The target was the BppU N-terminal domain-containing protein from Clostridium: MLEEYKYEIVNNNQNYNILKITITNNTVCDYVTINIYDLTDGESILVFQNQYYITPCSTKVIFFPLVINNYDDYRIIENFQVTYAAQSPCTQVSTMILYDAQLNDF

The starting design was an 82-residue minibinder: NPQEAAVARLRAEFRRDLEVLGATERNQALIMRSFDNFVEAARDEDGAELAGYVSDFLMGFRQVVIARTDDPDIRAYFERAR

Modelled complex:
């Protein structure tokens, strides 16, 4: 049975920030599906989806630029949701926003 | 450097994807700046895996385009690209 876990993260600036997602399982192999939804305009819009195979004691890292939706128009993703579906309850998913303070050109 | 060469090819692929999707020149520039920032962050994390990080992003992006598009020509293009 696949379980789905949801959490919401807010990007409170207008900079070109990066979402870092880390997947670990220290016990068993797993298949993990990651979805990212853009919530900025109050609608849930899927902007990323992929499946990963993870092995025990390994770390899978995903980076996603928080500026997307080029099909309808460009925008900065200010509110988003990460969901994941994993077969093992031992699979851990964490997120971090990397701020573009060092990448701004002066 | 094989990682950087692969990333350069993937960058060109992503920019072409944006053109196929009809992104304006301005929007392409903004999106590509965000893409380049993401590449820098990925390189700092693990340069030996850099092409993998970029390839994973492109794969996930293209999967969503295929799933969401109403245009059969766009769907066909992206199905061939993945």
């Amino acid at each position: 049975m696949l379980e789905e876990y949801k959490y919401e993260i807010v990007n409170n600036n207008q900079n070109y920030n990066i979402l870092k997602i880390t997947i670990t399982n220290n016990t068993v192999c797993d298949y993990v599906t990651i979805n990212i939804y853009d919530l900025t305009d109050g609608e849930s819009i899927l902007v990323f989806q992929n499946q990963y195979y993870i092995t025990p004691c390994s770390t899978k890292v995903i980076f996603f630029p928080l500026v997307i939706n080029n099909y309808d128009d460009y925008r900065i993703i200010e509110n988003f949701q990460v969901t994941y579906a994993a077969q093992s309850p031992c699979t851990q998913v964490s997120t971090m926003i990397l701020y573009d303070a060092q990448l701004n050109d002066f | 450097n094989p990682q950087e060469a692969a990333v350069a090819r993937l960058r060109a692929e992503f920019r072409r994807d944006l053109e196929v999707l009809g992104a304006t020149e301005r929007n392409q520039a903004l999106i590509m700046r965000s893409f380049d920032n993401f590449v820098e962050a990925a390189r700092d994390e693990d340069g030996a895996e850099l092409a993998g990080y970029v390839s994973d992003f492109l794969m996930g992006f293209r999967q969503v385009v295929i799933a969401r598009t109403d245009d059969p020509d766009i769907r066909a293009y992206f199905e061939r690209a993945r």

The site lay mainly across the target's strands. Binder helices 2 and 3 covered a hydrophobic patch around target I18, F63, F64 and P65, with helix 2 reaching Y74 and helix 3 running along L46 to N50. All structures and binding outcomes here were computed, with no measured affinities behind them. Each variant was compared with the parent sequence, the best design up to that point.

## Variant 1: L18A/S34N

Binder L18 had no lasting target contact, while S34 rested against target Y16 and V67. Predicted affinity decreased. N34 hydrogen-bonded to target N17, but the binder shifted and lost packing on Y71, Y74 and P65. Either swap could have been responsible.

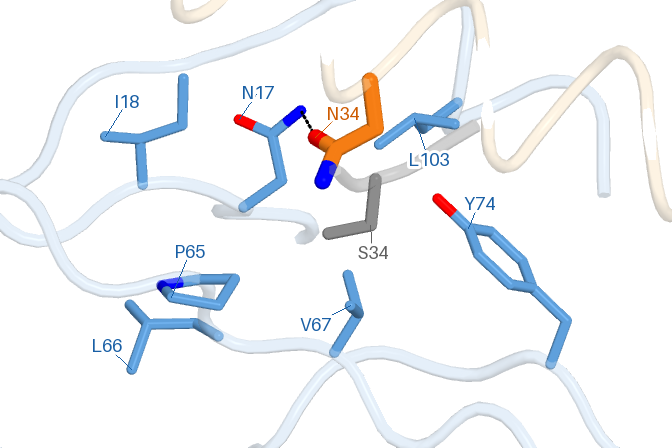
S34N near target N17 and V67, with the old side chain gray, the new one orange and target residues blue. In every panel, a dashed line is a polar contact in that particular model; some don't hold up in repeat predictions, and the text doesn't count them.

## Variant 2: L30M/F57I

Binder L30 touched target Y74, and F57, in helix 3, lay on F64 and P65. Predicted affinity fell sharply, and no reliable binding arrangement emerged. Isoleucine may have covered the patch less well than a flat ring, though the swaps were not separated.

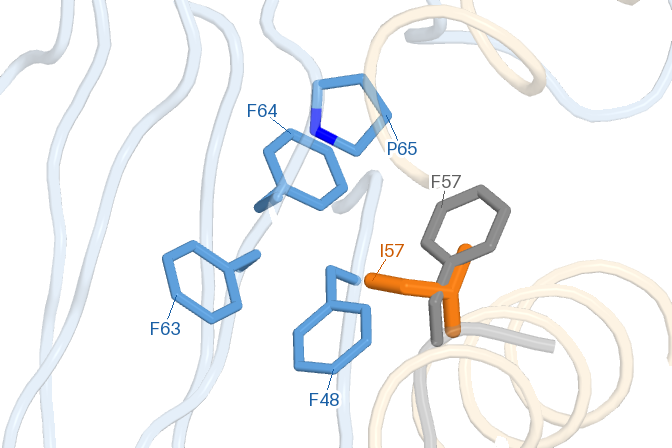
F57I beside target F63, F64 and P65.

## Variant 3: N27I/G60H

Binder N27 hydrogen-bonded to target D73 and touched Y74, while G60 grazed F48, Q49 and N50. A large decrease in predicted affinity followed, with the binder's placement uncertain. Isoleucine cannot make that hydrogen bond, and histidine may have crowded the strand facing the glycine.

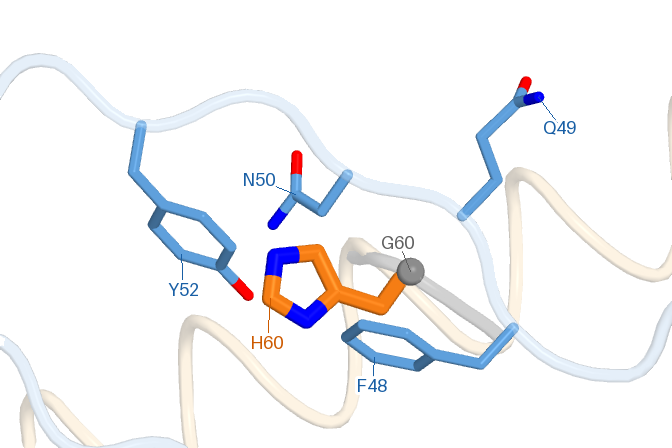
G60H laid onto the parent's pose, near target F48, Q49 and N50.

## Variant 4: A42L/G60T

Binder A42 sat against target F63, and G60 skirted F48 to N50. Predicted affinity dropped steeply, leaving no dependable model of the complex. A second loss involving G60 suggested that space there was tight, although the added bulk at position 42 could also have hurt.

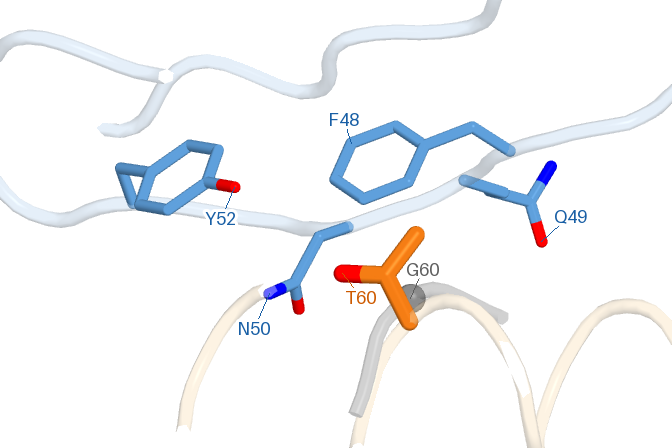
G60T superimposed on the parent's pose, facing target F48, Q49 and N50.

## Variant 5: N27H/N37W

These two asparagines of helix 2 hydrogen-bonded to target D73 and D100, respectively. Predicted affinity was essentially unchanged. In a shifted pose, W37 spread over target I18, L98, Y99 and D100, while H27 only brushed D72. The new packing may have offset the lost hydrogen bonds.

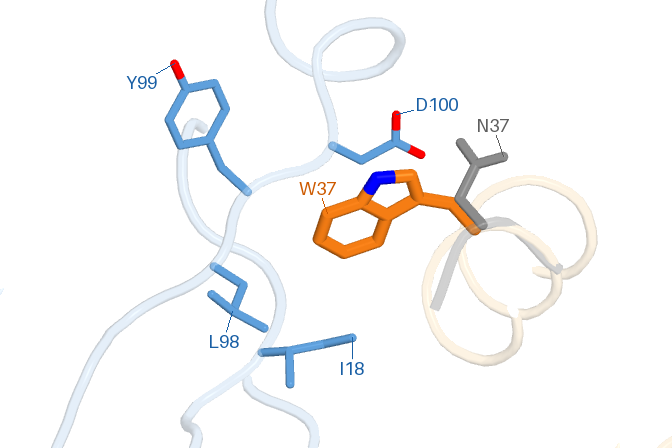
N37W near target I18, L98, Y99 and D100, with the old binder laid onto the new pose.

## Variant 6: F38L/F57I

Binder F38 contacted target I18, F63 and P65, and F57 met F64 and P65. Replacing both rings greatly decreased predicted affinity, and the binder could not be placed with confidence. Suspicion fell on F57I, the swap shared with variant 2.

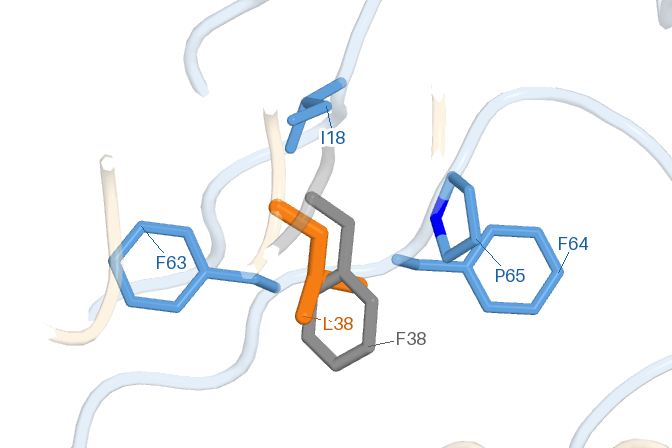
F38L among target I18, F63, F64 and P65.

## Variant 7: F57S/D71S

Binder F57 covered target F64 and P65, whereas binder D71, in a loop, had no stable partner. Predicted affinity was far lower, with no trustworthy pose. Small, polar serine was probably a poor match for the hydrophobic patch.

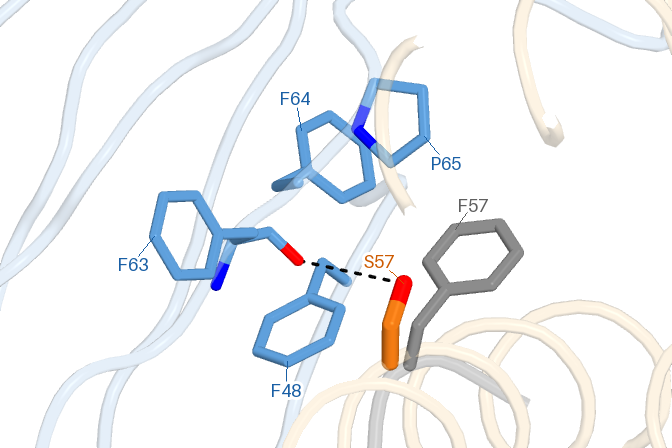
F57S opposite target F63, F64 and P65.

## Variant 8: N27Y/T69Q

Binder N27 engaged target D73 and Y74, and loop residue T69 lightly touched target Y71. Predicted affinity decreased greatly. Tyrosine may have been too bulky at position 27, but without a reliable complex the cause stayed open.

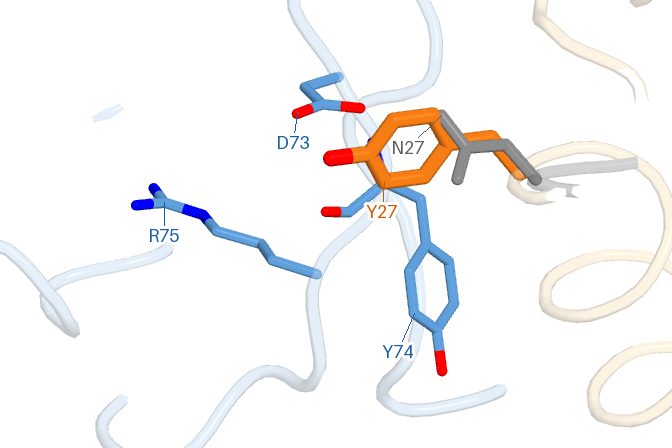
N27Y laid onto the parent's pose, beside target D73, Y74 and R75.

## Variant 9: A41I/R82Q

Binder A41, in helix 2, only just reached target I18, F63 and L98, and the terminal R82 made no persistent contact. Predicted affinity increased, and this became the parent sequence. I41 packed against target F63 while Q82 remained free. The pose shifted, bringing binder F57 onto I18 and F63 and binder M59 onto F48, at the cost of contacts with Y16, Y71 and Y74. Isoleucine plausibly filled a hydrophobic gap, though it was not tested alone.

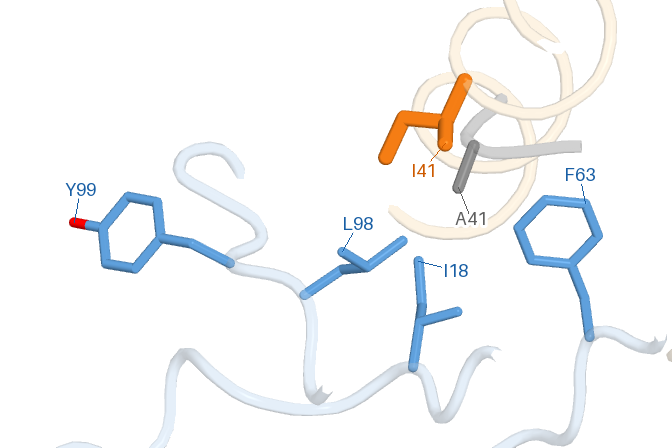
A41I near target I18, F63 and L98.

## Variant 10: I41V/D56Q

Binder I41 leaned on target F63, and D56 now only skimmed K60, I62 and F63. Predicted affinity held about level, so the parent sequence was kept. The shorter V41 scarcely reached F63, while Q56 hydrogen-bonded to target Y52 and packed against it and I62. A loss and a gain may have cancelled.

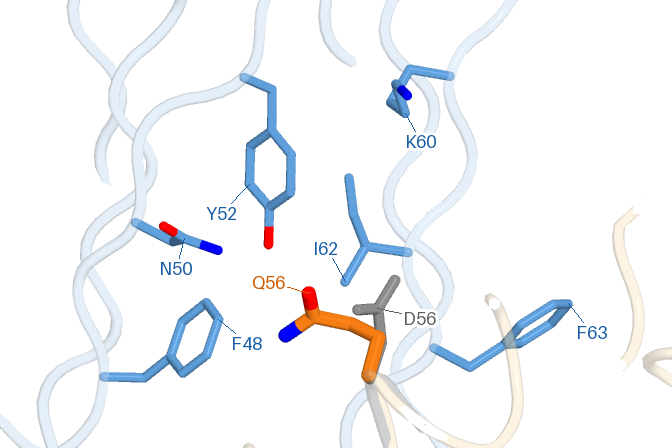
D56Q beside target Y52, K60 and I62.

## Variant 11: L18I/Y53D

Binder L18 grazed target N69, and Y53, in helix 3, lay across V61 and F63. The variant suffered a large decrease in predicted affinity and had no well-defined pose. Placing a short, charged aspartate against those nonpolar side chains was the likelier cause.

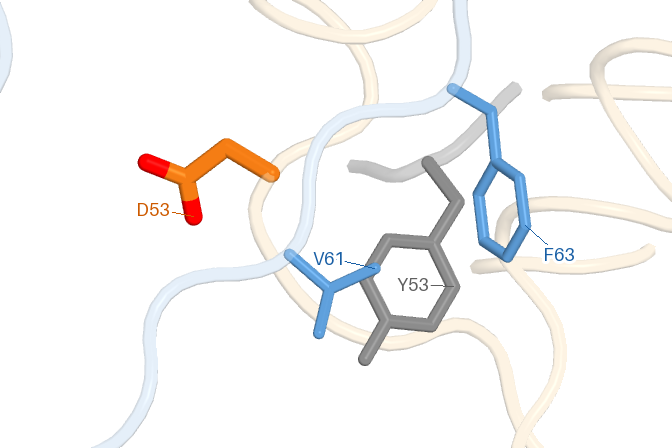
Y53D overlaid on the parent's pose, next to target V61 and F63.

## Variant 12: R33V/Y53Q

Binder R33 had a glancing contact with target Q102, while Y53 covered V61 and F63. Predicted affinity fell markedly. Q53 still touched F63 and hydrogen-bonded to the V61 backbone, but V33 had no regular partner, and in the shifted pose binder A67 left target V47. Together with variant 11, this suggested that position 53 needed its aromatic surface.

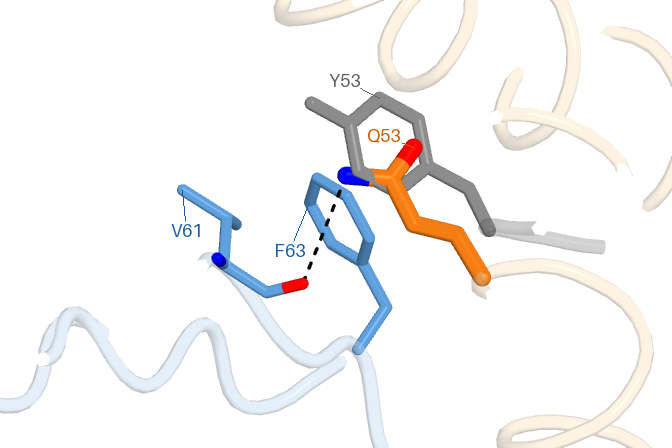
Y53Q against target V61 and F63.

## Variant 13: F38L/F57W

Both binder phenylalanines touched target I18 and F63, and F57 also reached F64 and P65. Predicted affinity rose, and both swaps were carried forward. L38 kept the same partners, while W57 covered F63, F64 and P65 and formed a main-chain hydrogen bond with the F63 backbone. Leucine was thus acceptable at position 38 alongside tryptophan, supporting the inference that variant 6 suffered from losing the ring at 57.

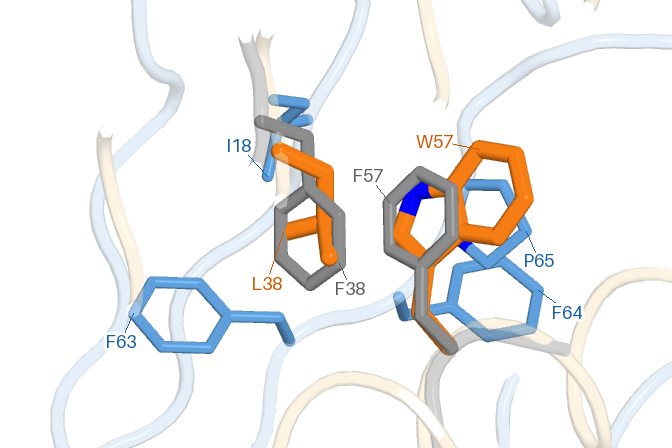
F38L/F57W with target I18, F63, F64 and P65.

## Variant 14: A42S/A67G

Binder A42 by now only brushed target F63, while A67, late in helix 3, sat on V47. These swaps sharply decreased predicted affinity. S42 remained marginal, G67 lost V47, and the binder shifted. Glycine may have both removed a useful methyl group and loosened the helix, although a cost from serine could not be excluded.

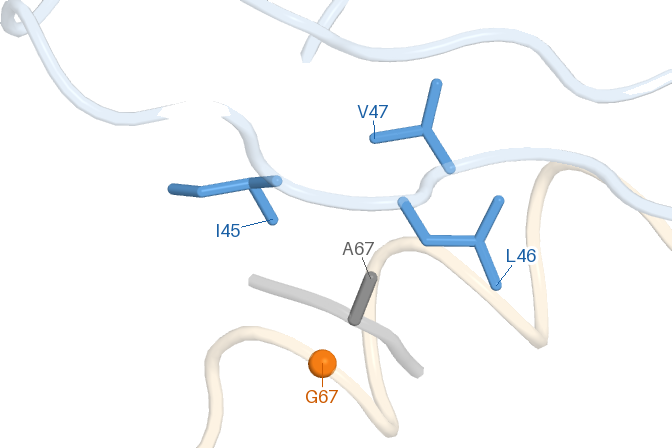
A67G near target I45, L46 and V47.

## Variant 15: I31S/R68Y

Binder I31 contacted target N69 and Y74. Binder R68 formed salt bridges with target D38 and D41 and touched I68, but lay near the similarly charged R75. Predicted affinity increased, giving a new parent sequence. S31 hydrogen-bonded to N69, while Y68 hydrogen-bonded to D38 and packed against D38, I45, V47 and I68. Tyrosine probably suited this mixed surface and relieved repulsion, and serine may have suited the polar one, but their shares were unresolved.

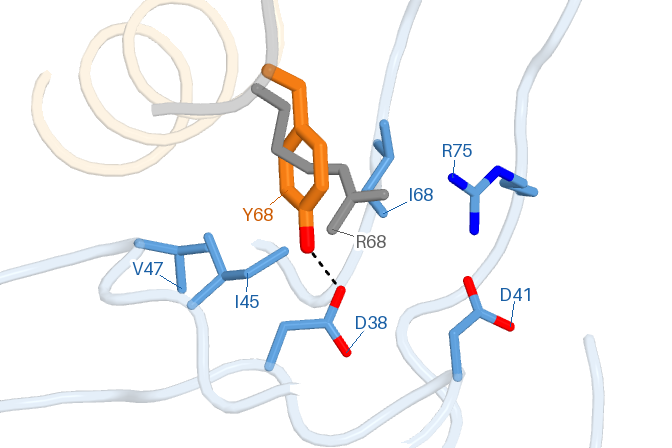
R68Y among target D38, D41, I45, V47, I68 and R75.

## Variant 16: T24K/S34V

Binder loop residue T24 shared a backbone hydrogen bond with target Y71 and touched D72, and S34 hydrogen-bonded to N17 and Y74. Predicted affinity hardly moved, and neither swap was retained. K24 formed a salt bridge with D72, and V34 packed against target N17 and L103. These gains perhaps balanced the lost hydrogen bonds, including those from binder N27 to target N69, N70 and Y71.

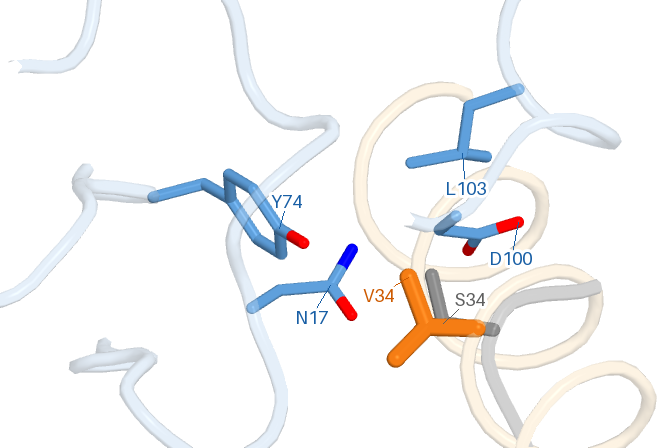
S34V beside target N17, Y74 and L103.

## Variant 17: L30I/M59L

Binder L30 nestled among target Y74, L103 and F106, and M59 lay on F48 and N50. With predicted affinity about the same, the parent sequence stood. I30 kept Y74 and F106, and L59 kept F48, suggesting that similar hydrophobic side chains sufficed to cover these rings.

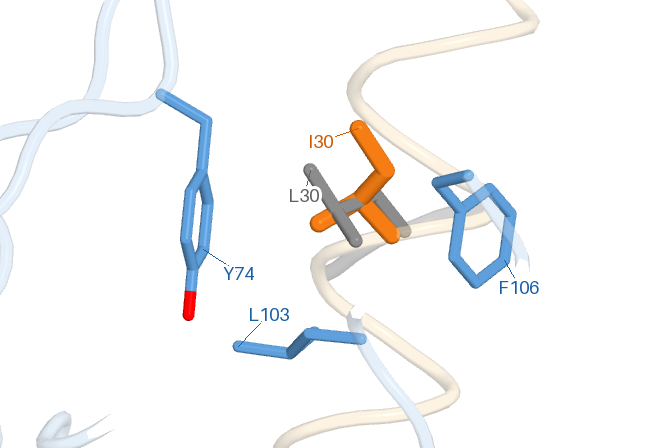
L30I among target Y74, L103 and F106.

## Variant 18: L21M/R33I

Binder L21, in helix 1, skimmed target N69 and Y71, while R33 rested on F106. There was no appreciable change in predicted affinity, and the swaps were not kept. M21 packed against target N69 and N70, and I33 against Q102, L103 and F106. Possibly offsetting this, binder R26 lost its hydrogen bond to the F106 backbone and binder L30 left L103.

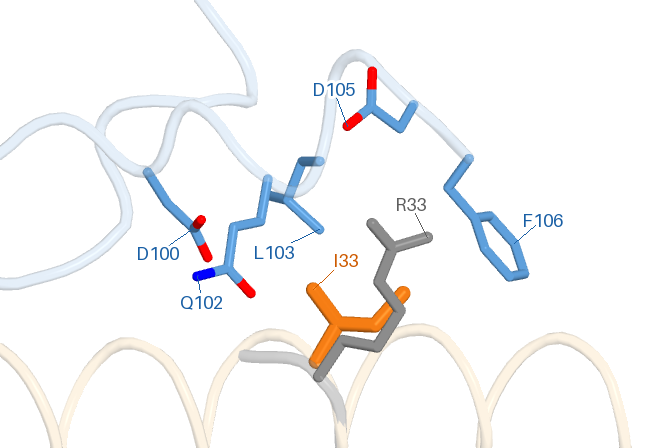
R33I near target Q102, L103 and F106.

## The resulting design

The best design was variant 15, with I31S/F38L/A41I/F57W/R68Y/R82Q and a predicted affinity far above the start: NPQEAAVARLRAEFRRDLEVLGATERNQALSMRSFDNLVEIARDEDGAELAGYVSDWLMGFRQVVIAYTDDPDIRAYFERAQ

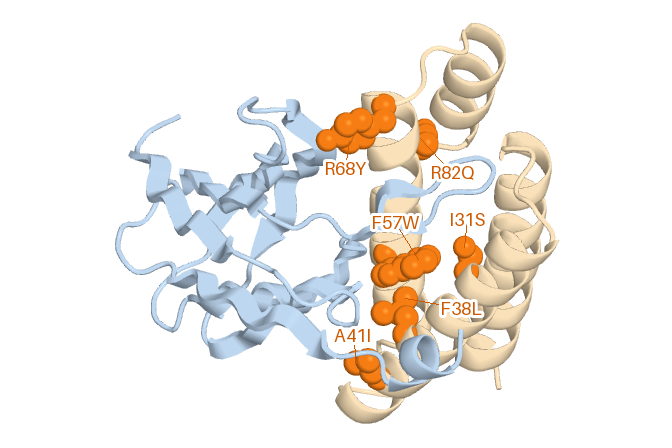
The whole final complex, with the target pale blue, the binder pale orange and side chains that differ from the start as orange spheres.

The predictions favored a binder that covered target I18, V61, F63, F64 and P65 with aromatic rings at positions 53 and 57 and aliphatic side chains at 38 and 41. Along helix 3, they favored a hydrophobic residue at 59 against target F48, alanine at 67 against V47, and tyrosine at 68 for both packing and a hydrogen bond to D38. Around this core, binder N27, S31, S34 and N37 supplied hydrogen bonds, E45 paired with target K20, and leucine or isoleucine at 30 met Y74 and F106.

Because swaps came in pairs, the cautions remained inferences. The predictions disfavored nonaromatic residues at binder positions 53 and 57, added bulk at 60, and the combination A42S/A67G. New contacts at the rim brought little predicted benefit when existing ones were lost in exchange.